# A helical minibinder against a Lactobacillus transposase

An arginine projects from a helix of the target, a Lactobacillus transposase, just beside a strip of valine, methionine and cysteine. A binder here meets positive charge and hydrophobic surface side by side.

The target, possibly one domain of the full protein: MKTALMQTYPKAHFQRCLVHVMRNICAKVRVEDREAIITSLSKFINSLNKQEGITVLHSFYSKWQKAYKHVIQNVKDLEADLLVFITIRNRSEV

The starting design, a 66-residue minibinder: QNEDEDDELLDELFDVLEEIIDSSDFEERIEEFRRILKRLPKNMQKIFLKILEQLFDQIVESIFDQ

In silico complex, binder last:
């Protein structure tokens, strides 16, 4: 088991997941909607706990599912990874 | 038309960002990131900086460090 390598890359893995989500949004979402979608993603990332994050995501999905089904599906596919990182980040706060 | 130019700039921006995540040439990549970011519309610059502040502290500090 390569424990030292795994400990040094968790942050980079989350950063790559976020870049993938952002690329997909910019490629598939019209310019006038990009700000609203990306702002919702920022609120999710800044959530204080997992339950708040889930609430923000569900509201985000409901708002955009009909207009951007494939974009929303991409975020849903990555939801677990995104929630785990937020939980780990907040653990260091006390 | 403006959408096509913005999309190309965004692709370049994301490519540089991935290089920063994986690269040891941080200072040169930050300059490239800064140049591309400045060419985007101001509302897009604001959105990107808001996300980056939360996740990529080193990049944001370098951009604002004068």
């Amino acid at each position: 088991m390569k424990t030292a390598l795994m400990q040094t890359y968790p942050k980079a893995h989350f950063q790559r997941c976020l870049v993938h989500v952002m690329r997909n949004i910019c490629a598939k979402v019209r310019v006038e909607d990009r700000e609203a979608i990306i702002t919702s993603l920022s609120k999710f990332i800044n959530s204080l706990n997992k339950q708040e994050g889930i609430t923000v995501l569900h509201s985000f999905y409901s708002k955009w599912q009909k207009a951007y089904k494939h974009v929303i599906q991409n975020v849903k596919d990555l939801e677990a990874d995104l929630l785990v990182f937020i939980t780990i980040r907040n653990r260091s706060e006390v | 038309q403006n959408e096509d130019e913005d999309d190309e700039l965004l692709d370049e921006l994301f490519d540089v960002l991935e290089e920063i995540i994986d690269s040891s040439d941080f200072e040169e990549r930050i300059e490239e990131f800064r140049r591309i970011l400045k060419r985007l519309p101001k509302n897009m610059q604001k959105i990107f900086l808001k996300i980056l502040e939360q996740l990529f502290d080193q990049i944001v500090e370098s951009i604002f460090d004068q």

That arginine is the target's Arg23. Binder helices 1 and 3 face the site, and residues belong to the binder unless marked as the target's. Each step mutates the best design so far, called the template. All structures and binding outcomes here are computer predictions, not measurements.

## The two contact helices

The first step is D11Q + K50T + L55W. Asp11 forms a salt bridge with target Arg23, Lys50 grazes target Ser42, and Leu55 packs against target Phe14, Leu18 and Ile45. The set is predicted to be tolerated, with no real gain, so the template stays. Gln11 hydrogen-bonds to the arginine, and Trp55 reaches further, to target Phe44, Leu82 and Phe85. This hydrophobic patch apparently has room for a large ring.

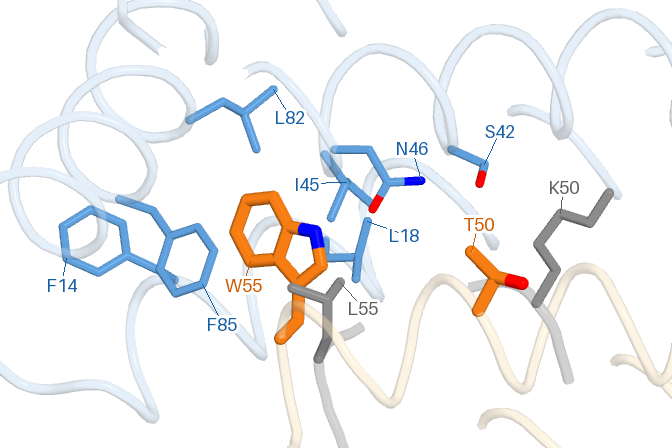
L55W and K50T near target Leu18, Ile45 and Phe85, with old side chains gray, new ones orange and target residues blue. Here and below, any dashes link polar atoms that lie close in one sampled model; only those that persist from model to model count as bonds in the text.

In L17V + D22K, Leu17 starts against target Val19 and Asp22 is paired with target Arg16. These mutations are also predicted to be tolerated, and are not kept. Val17 only brushes the valine, while Lys22 lies against the arginine despite their like charge, suggesting that this salt bridge is dispensable.

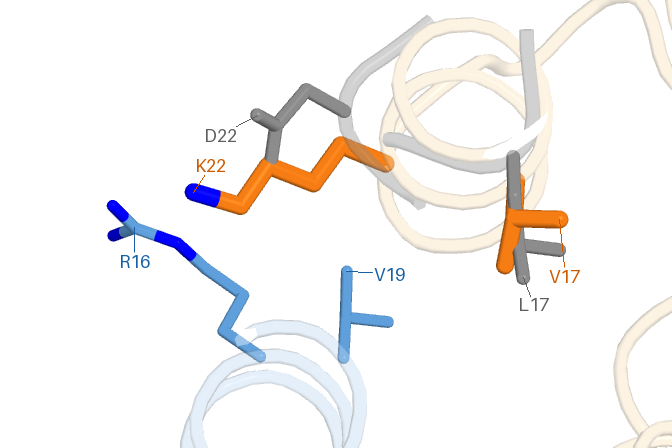
D22K and L17V beside target Arg16 and Val19.

L17N + L55R + F56V alters the leucines on target Val19 and the Leu18 patch, along with Phe56, which rests on target Gln15. The combination is predicted to be severely damaging. No reliable bound arrangement emerges. Putting polar or charged groups on hydrophobic surface is a plausible cause, though the three mutations cannot be separated.

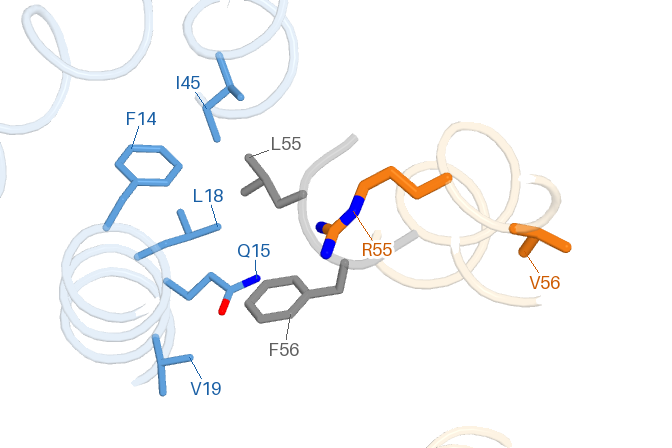
L55R and F56V overlaid on the template's pose, near target Gln15, Leu18 and Ile45.

Next comes L10M + Q54A, where Leu10 touches target Cys26 and Gln54 touches target Asn46. The pair is predicted to be advantageous and becomes the template. Met10 keeps the cysteine contact, Ala54 sits lightly by target Leu18, Ser42 and Ile45, and Leu55 gains packing on target Gln15 and Val19. A smaller residue at 54 may let helix 3 settle better, but neither mutation is tested alone.

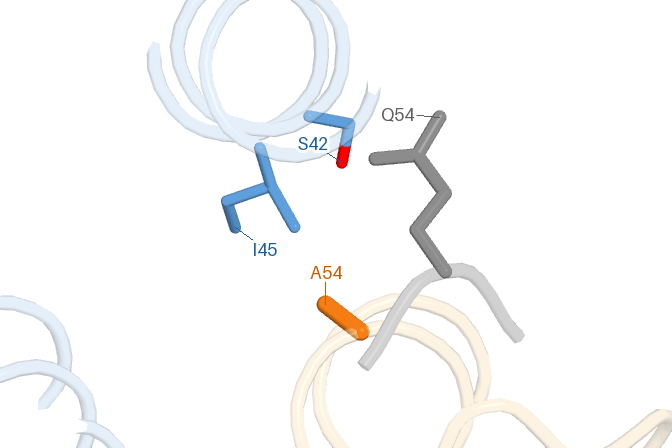
Q54A near target Ser42 and Ile45, with the earlier binder overlaid on the new pose.

## Helix 1 and the target's arginines

M10L + D22H replaces the methionine on target Cys26 and the aspartate paired with target Arg16. This step is predicted to be damaging. Leu10 still meets the cysteine, His22 hardly reaches the arginine, and Leu55 leaves target Val19. Since lysine was accepted at 22, the lost salt bridge is an incomplete explanation.

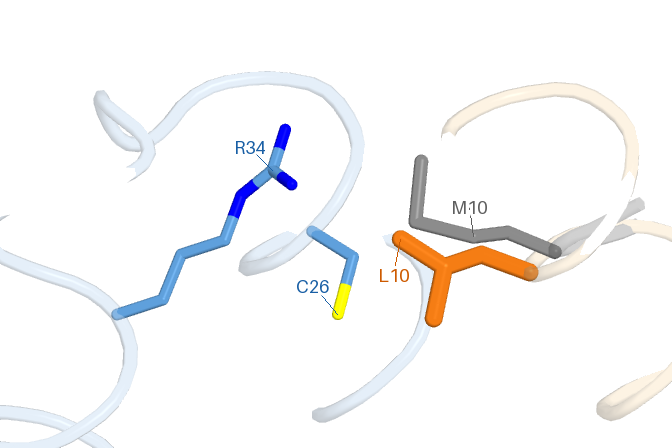
M10L beside target Cys26 and Arg34.

M10I + I21V + I47Q changes Met10 on target Cys26, Ile21 on target Ala12, Gln15 and Arg16, and Ile47 on target Arg34 and Glu35. The prediction is that it is tolerated, leaving the template unchanged. The binder shifts: Ile10 meets target Ile38, Gln47 hydrogen-bonds to target Ser42, and Val21 keeps its predecessor's partners. New contacts seem to offset those given up.

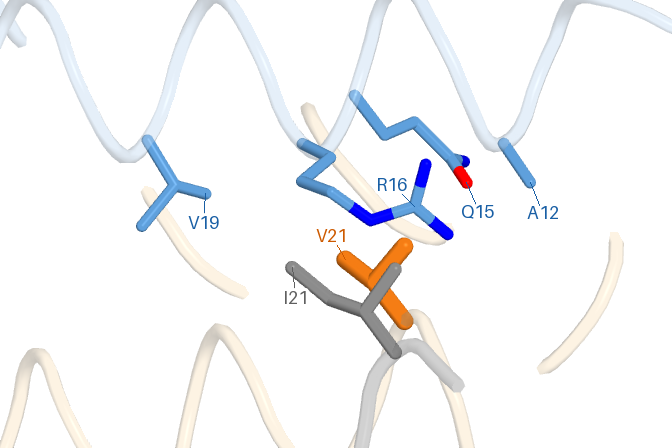
I21V among target Ala12, Gln15, Arg16 and Val19.

In M10T + D11R + F48I, Met10 and, more faintly, Phe48 touch target Cys26, while Asp11 pairs with target Arg23. These mutations are predicted to be strongly damaging. Arg11 makes little contact, the binder moves, and Leu55 loses its backbone hydrogen bond to target Gln15. Neutral glutamine was accepted at 11, so repulsion between arginines is a reasonable suspect.

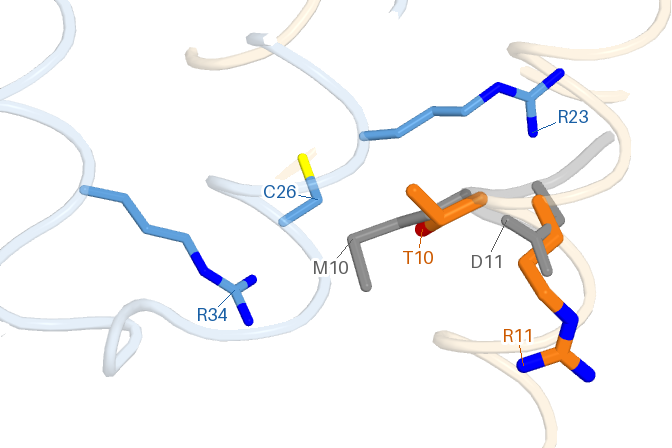
M10T and D11R near target Arg23, Cys26 and Arg34.

## Helix 3 and its neighbours

E18K + M44D + L55R involves Glu18, which lies on target Val19 and pairs with target Arg23; Met44, which grazes target Val31 and Arg34; and Leu55, on target Gln15, Leu18 and Val19. Together they are predicted to be severely damaging, and no dependable pose is found. Lys18 would face a like charge, and Arg55 would again bring charge into a hydrophobic patch. Either could be responsible.

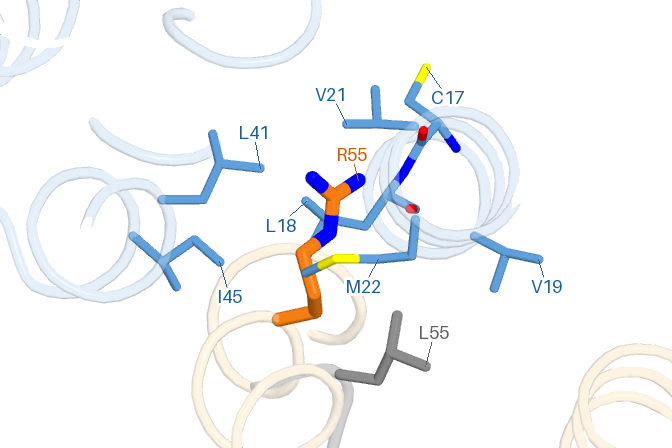
L55R overlaid on the template's pose, near target Leu18, Val19, Met22 and Ile45.

D15Y + M44V + A54F changes another partner of target Arg23, Asp15, plus the lightly engaged Met44 and Ala54, near target Arg34 and Ser42 respectively. A damaging effect is predicted. Tyr15 only skims the arginine, Val44 has no lasting contact, and Phe54 packs on the serine. The missing salt bridge or the added bulk at 54 may account for the loss.

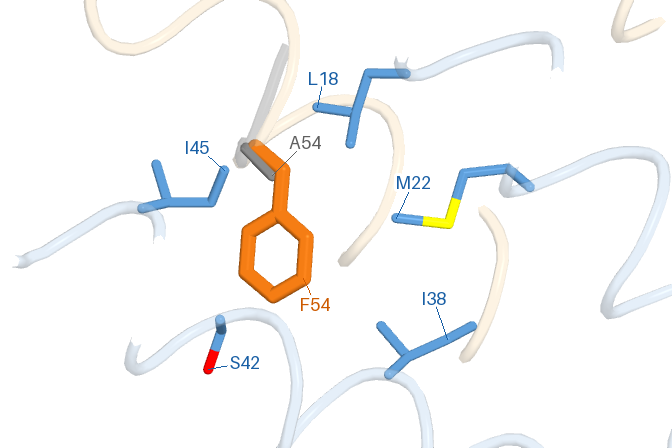
A54F near target Leu18, Ile38, Ser42 and Ile45.

In D7N + M10L + I47A, Asp7 has no steady partner in the current template, Met10 touches target Cys26, and Ile47 lies on target Arg34 and Glu35. The set is predicted to be advantageous and is carried forward. The binder shifts, with Asn7 hydrogen-bonding to target Arg34 and Leu10 packing against it. Ala47 meets target Ile38 and makes a backbone hydrogen bond to target Ser42. A small side chain may permit this closer approach, and M10L, part of an earlier loss, evidently can fit in another context.

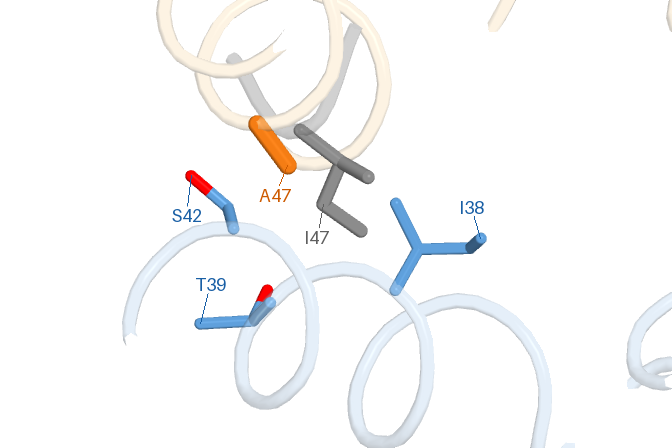
I47A near target Ile38, Thr39 and Ser42, with the earlier binder overlaid on the new pose.

## The rim of the site

D6E + F33Y + Q58E starts from Asp6, just within reach of target Val31 and Arg34, and two residues without steady target contacts. It is predicted to be advantageous, and all three mutations enter the template. Glu6 forms a salt bridge with target Arg34, Glu58 comes near target Lys11, and Tyr33 stays off the interface. Glutamate's longer reach at 6 and the added negative charge plausibly suit this basic rim.

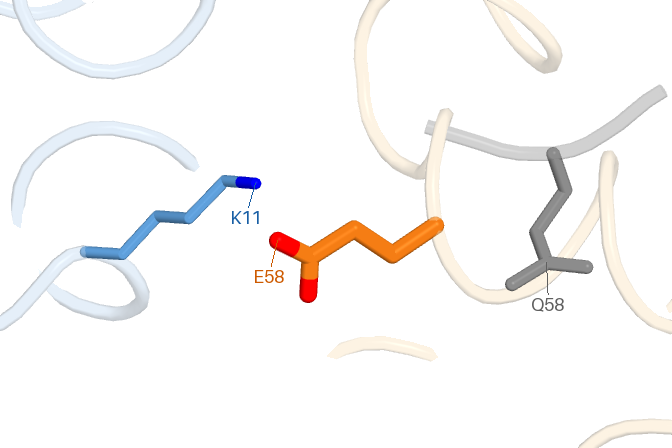
Q58E near target Lys11, with the earlier binder overlaid on the new pose.

D22H + N43K + F64L affects Asp22, paired with target Arg16; Asn43, against target Glu35; and Phe64, which has no steady partner. The step is predicted to be tolerated and is not adopted. His22 packs on the arginine, while Lys43 scarcely touches the glutamate. Again the salt bridge at 22 looks optional.

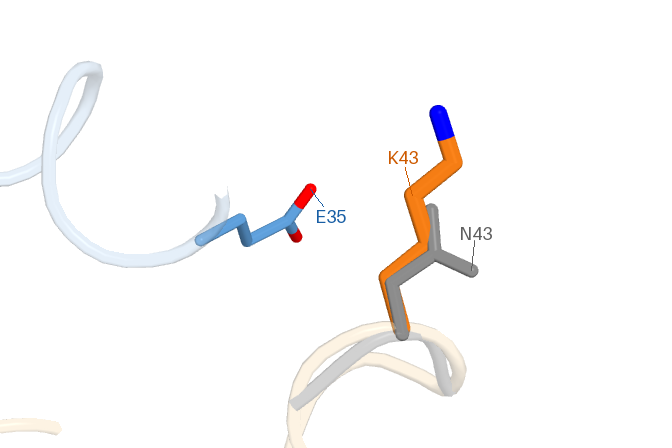
N43K beside target Glu35.

## Around the target's Val19 and Met22

In E3M + F14I + D15Q, Glu3 rests on target Val31, Phe14 covers target Met22, Arg23 and Cys26, and Asp15 pairs with that arginine. The result is predicted to be heavily damaging. Met3 keeps its contact, but Ile14 misses the cysteine, Gln15 loses the salt bridge, and Ile21 leaves target Ala12 and Arg16. Losing a flat ring and an adjacent charge together probably weakens the centre of the interface.

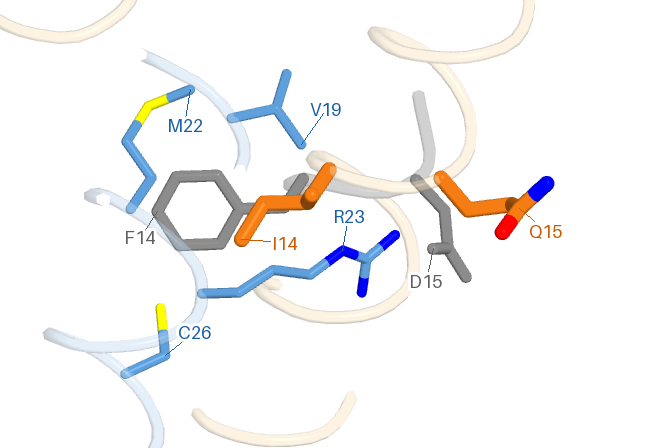
F14I and D15Q against target Val19, Met22, Arg23 and Cys26.

L17M + I63V changes the leucine on target Val19 and an isoleucine with no steady target contact. The pair is predicted to be tolerated, without displacing the template. Met17 extends to target Met22, but the extra packing brings no evident benefit.

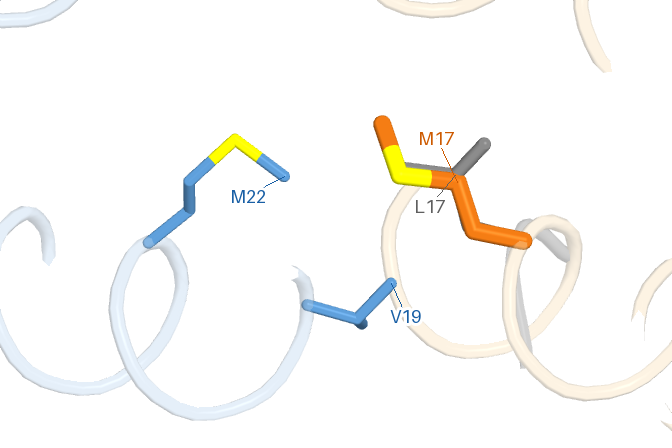
L17M beside target Val19 and Met22.

E18Y + I51Y + F56N replaces Glu18, on target Val19 and Arg23; Ile51, among target Met22, Ile38, Ser42 and Ile45; and Phe56, on target Gln15. This is predicted to be damaging. Tyr18 packs on target Arg16 and Val19 without a salt bridge, Tyr51 hydrogen-bonds to the backbone of target Leu18, and Asn56 makes only faint contact. Leu55 also leaves target Phe85. The new hydrogen bond apparently cannot repay the lost charge pairing and packing.

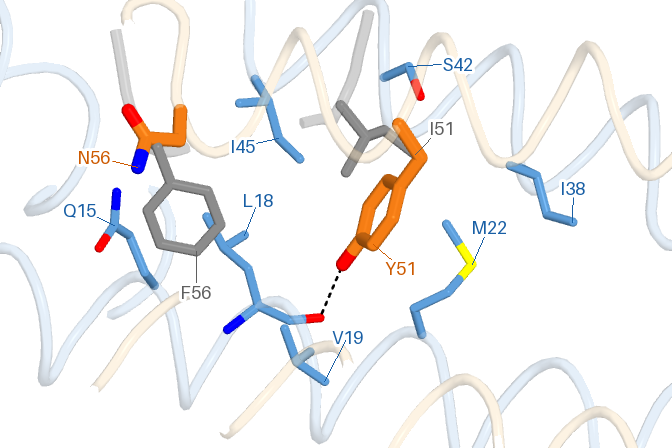
I51Y and F56N near target Gln15, Leu18, Met22 and Ile45.

D11N + L17M + I51A revisits Asp11 at target Arg23, Leu17 at target Val19, and Ile51 between target Met22 and Ile45. The mutations are predicted to be tolerated, and the template stands. Asn11 hydrogen-bonds to the arginine, Met17 again reaches target Met22, and Ala51 trades its packing for a backbone hydrogen bond to target Ser42. Bulk at 51 seems unnecessary, at least with Met17 present.

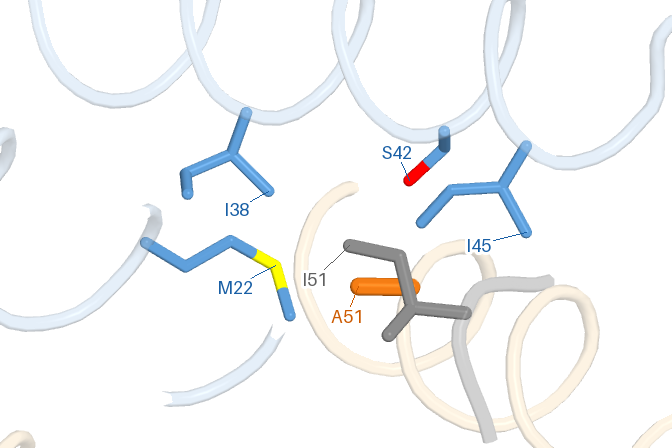
I51A near target Met22, Ile38, Ser42 and Ile45.

## Packing and polar contacts on both helices

L17M + N43K combines mutations at the residues touching target Val19 and Glu35. It too is predicted to be tolerated and is not retained. Both partners are preserved, but Lys43 forms no salt bridge. Placing opposite charges nearby does not guarantee that they pair.

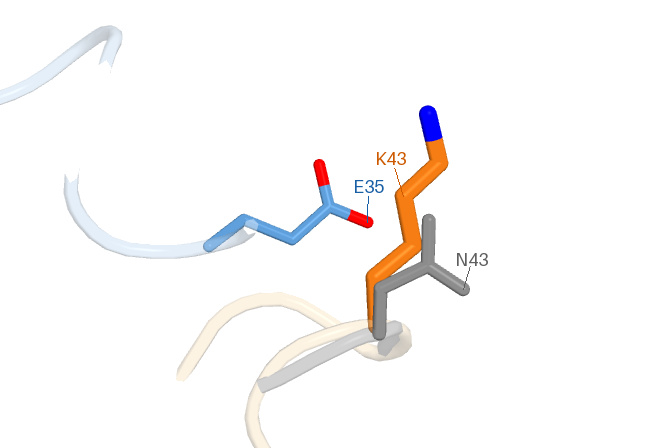
N43K next to target Glu35.

F14Y + F56V changes the rings on target Met22, Arg23 and Cys26 and on target Gln15. The predicted effect is damaging. Tyr14 keeps its packing and hydrogen-bonds to the backbone of target Met22, whereas Val56 loses steady contact. The cost could come from burying a hydroxyl or from removing the ring at 56.

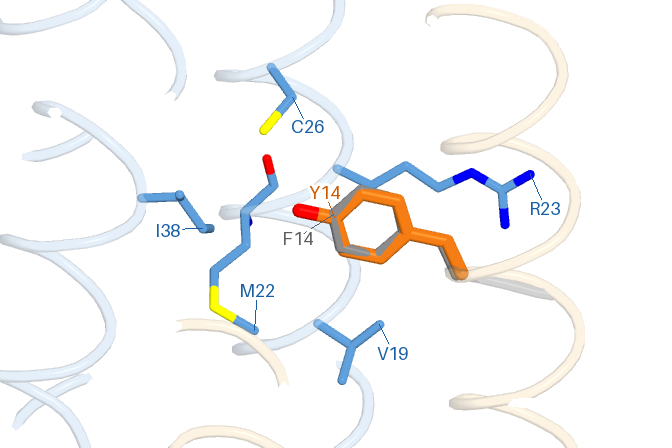
F14Y among target Val19, Met22, Arg23 and Cys26.

In N7Q + E18T + A54Q, Asn7 hydrogen-bonds to target Arg34, Glu18 pairs with target Arg23, and Ala54 packs on target Ile45 and Asn46. The set is predicted to be damaging. Gln7 and Thr18 lose those polar interactions. Gln54 gains a hydrogen bond to target Arg89, but Lys50 loses its backbone bond to target Asn46. This fits a need for acid at 18 and little bulk at 54, without isolating either.

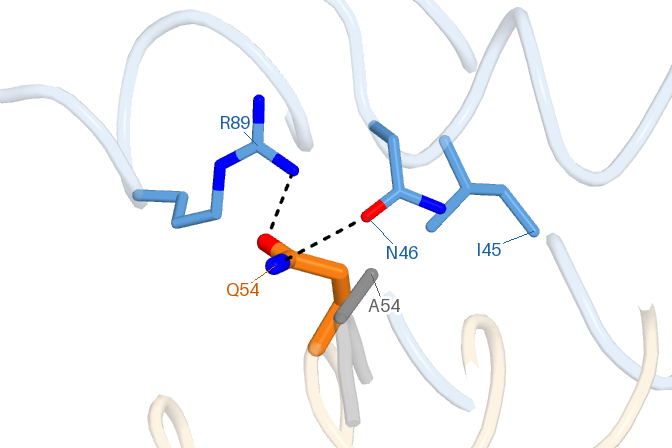
A54Q near target Ile45, Asn46 and Arg89.

## What the target asks of a binder

The best design carries D6E + D7N + F33Y + I47A + Q54A + Q58E, with leucine restored at 10. Its modelled interface is confident, and its predicted binding is far better than that of the starting design.

Its sequence: QNEDEENELLDELFDVLEEIIDSSDFEERIEEYRRILKRLPKNMQKAFLKILEALFDEIVESIFDQ

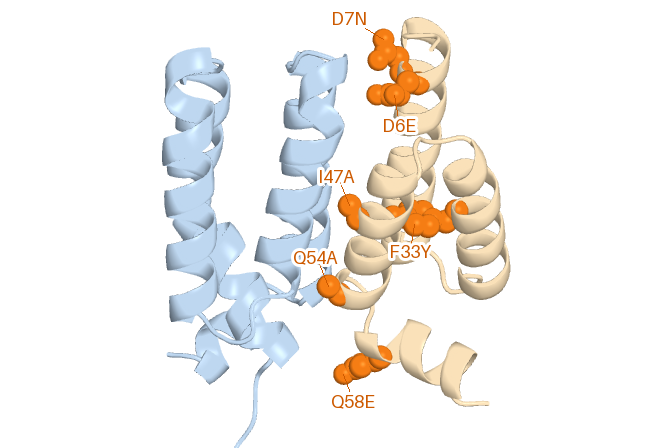
The final complex, with the target pale blue, the binder pale orange and side chains that differ from the start as orange spheres.

Because mutations came in groups, preferences at single positions are inferences. On helix 1, the predictions favor Phe14 over target Met22, Arg23 and Cys26, with Asp15 and Glu18 pairing with the arginine. Every variant that replaces one of these fares worse. Position 11 accepts an acid or a neutral amide, and Glu6 and Asn7 suit target Arg34. Position 17 takes leucine, valine or methionine, while 22 is permissive.

Along helix 3, the predictions favor alanine at 47 and 54, isoleucine or alanine at 51, and a large hydrophobic residue at 55 against target Leu18 and Ile45. Met44 and the following loop's Phe56 are best retained. They disfavor positive charge facing target Arg23, arginine at 55, and enlarged side chains at 51 or 54, even ones that add a hydrogen bond.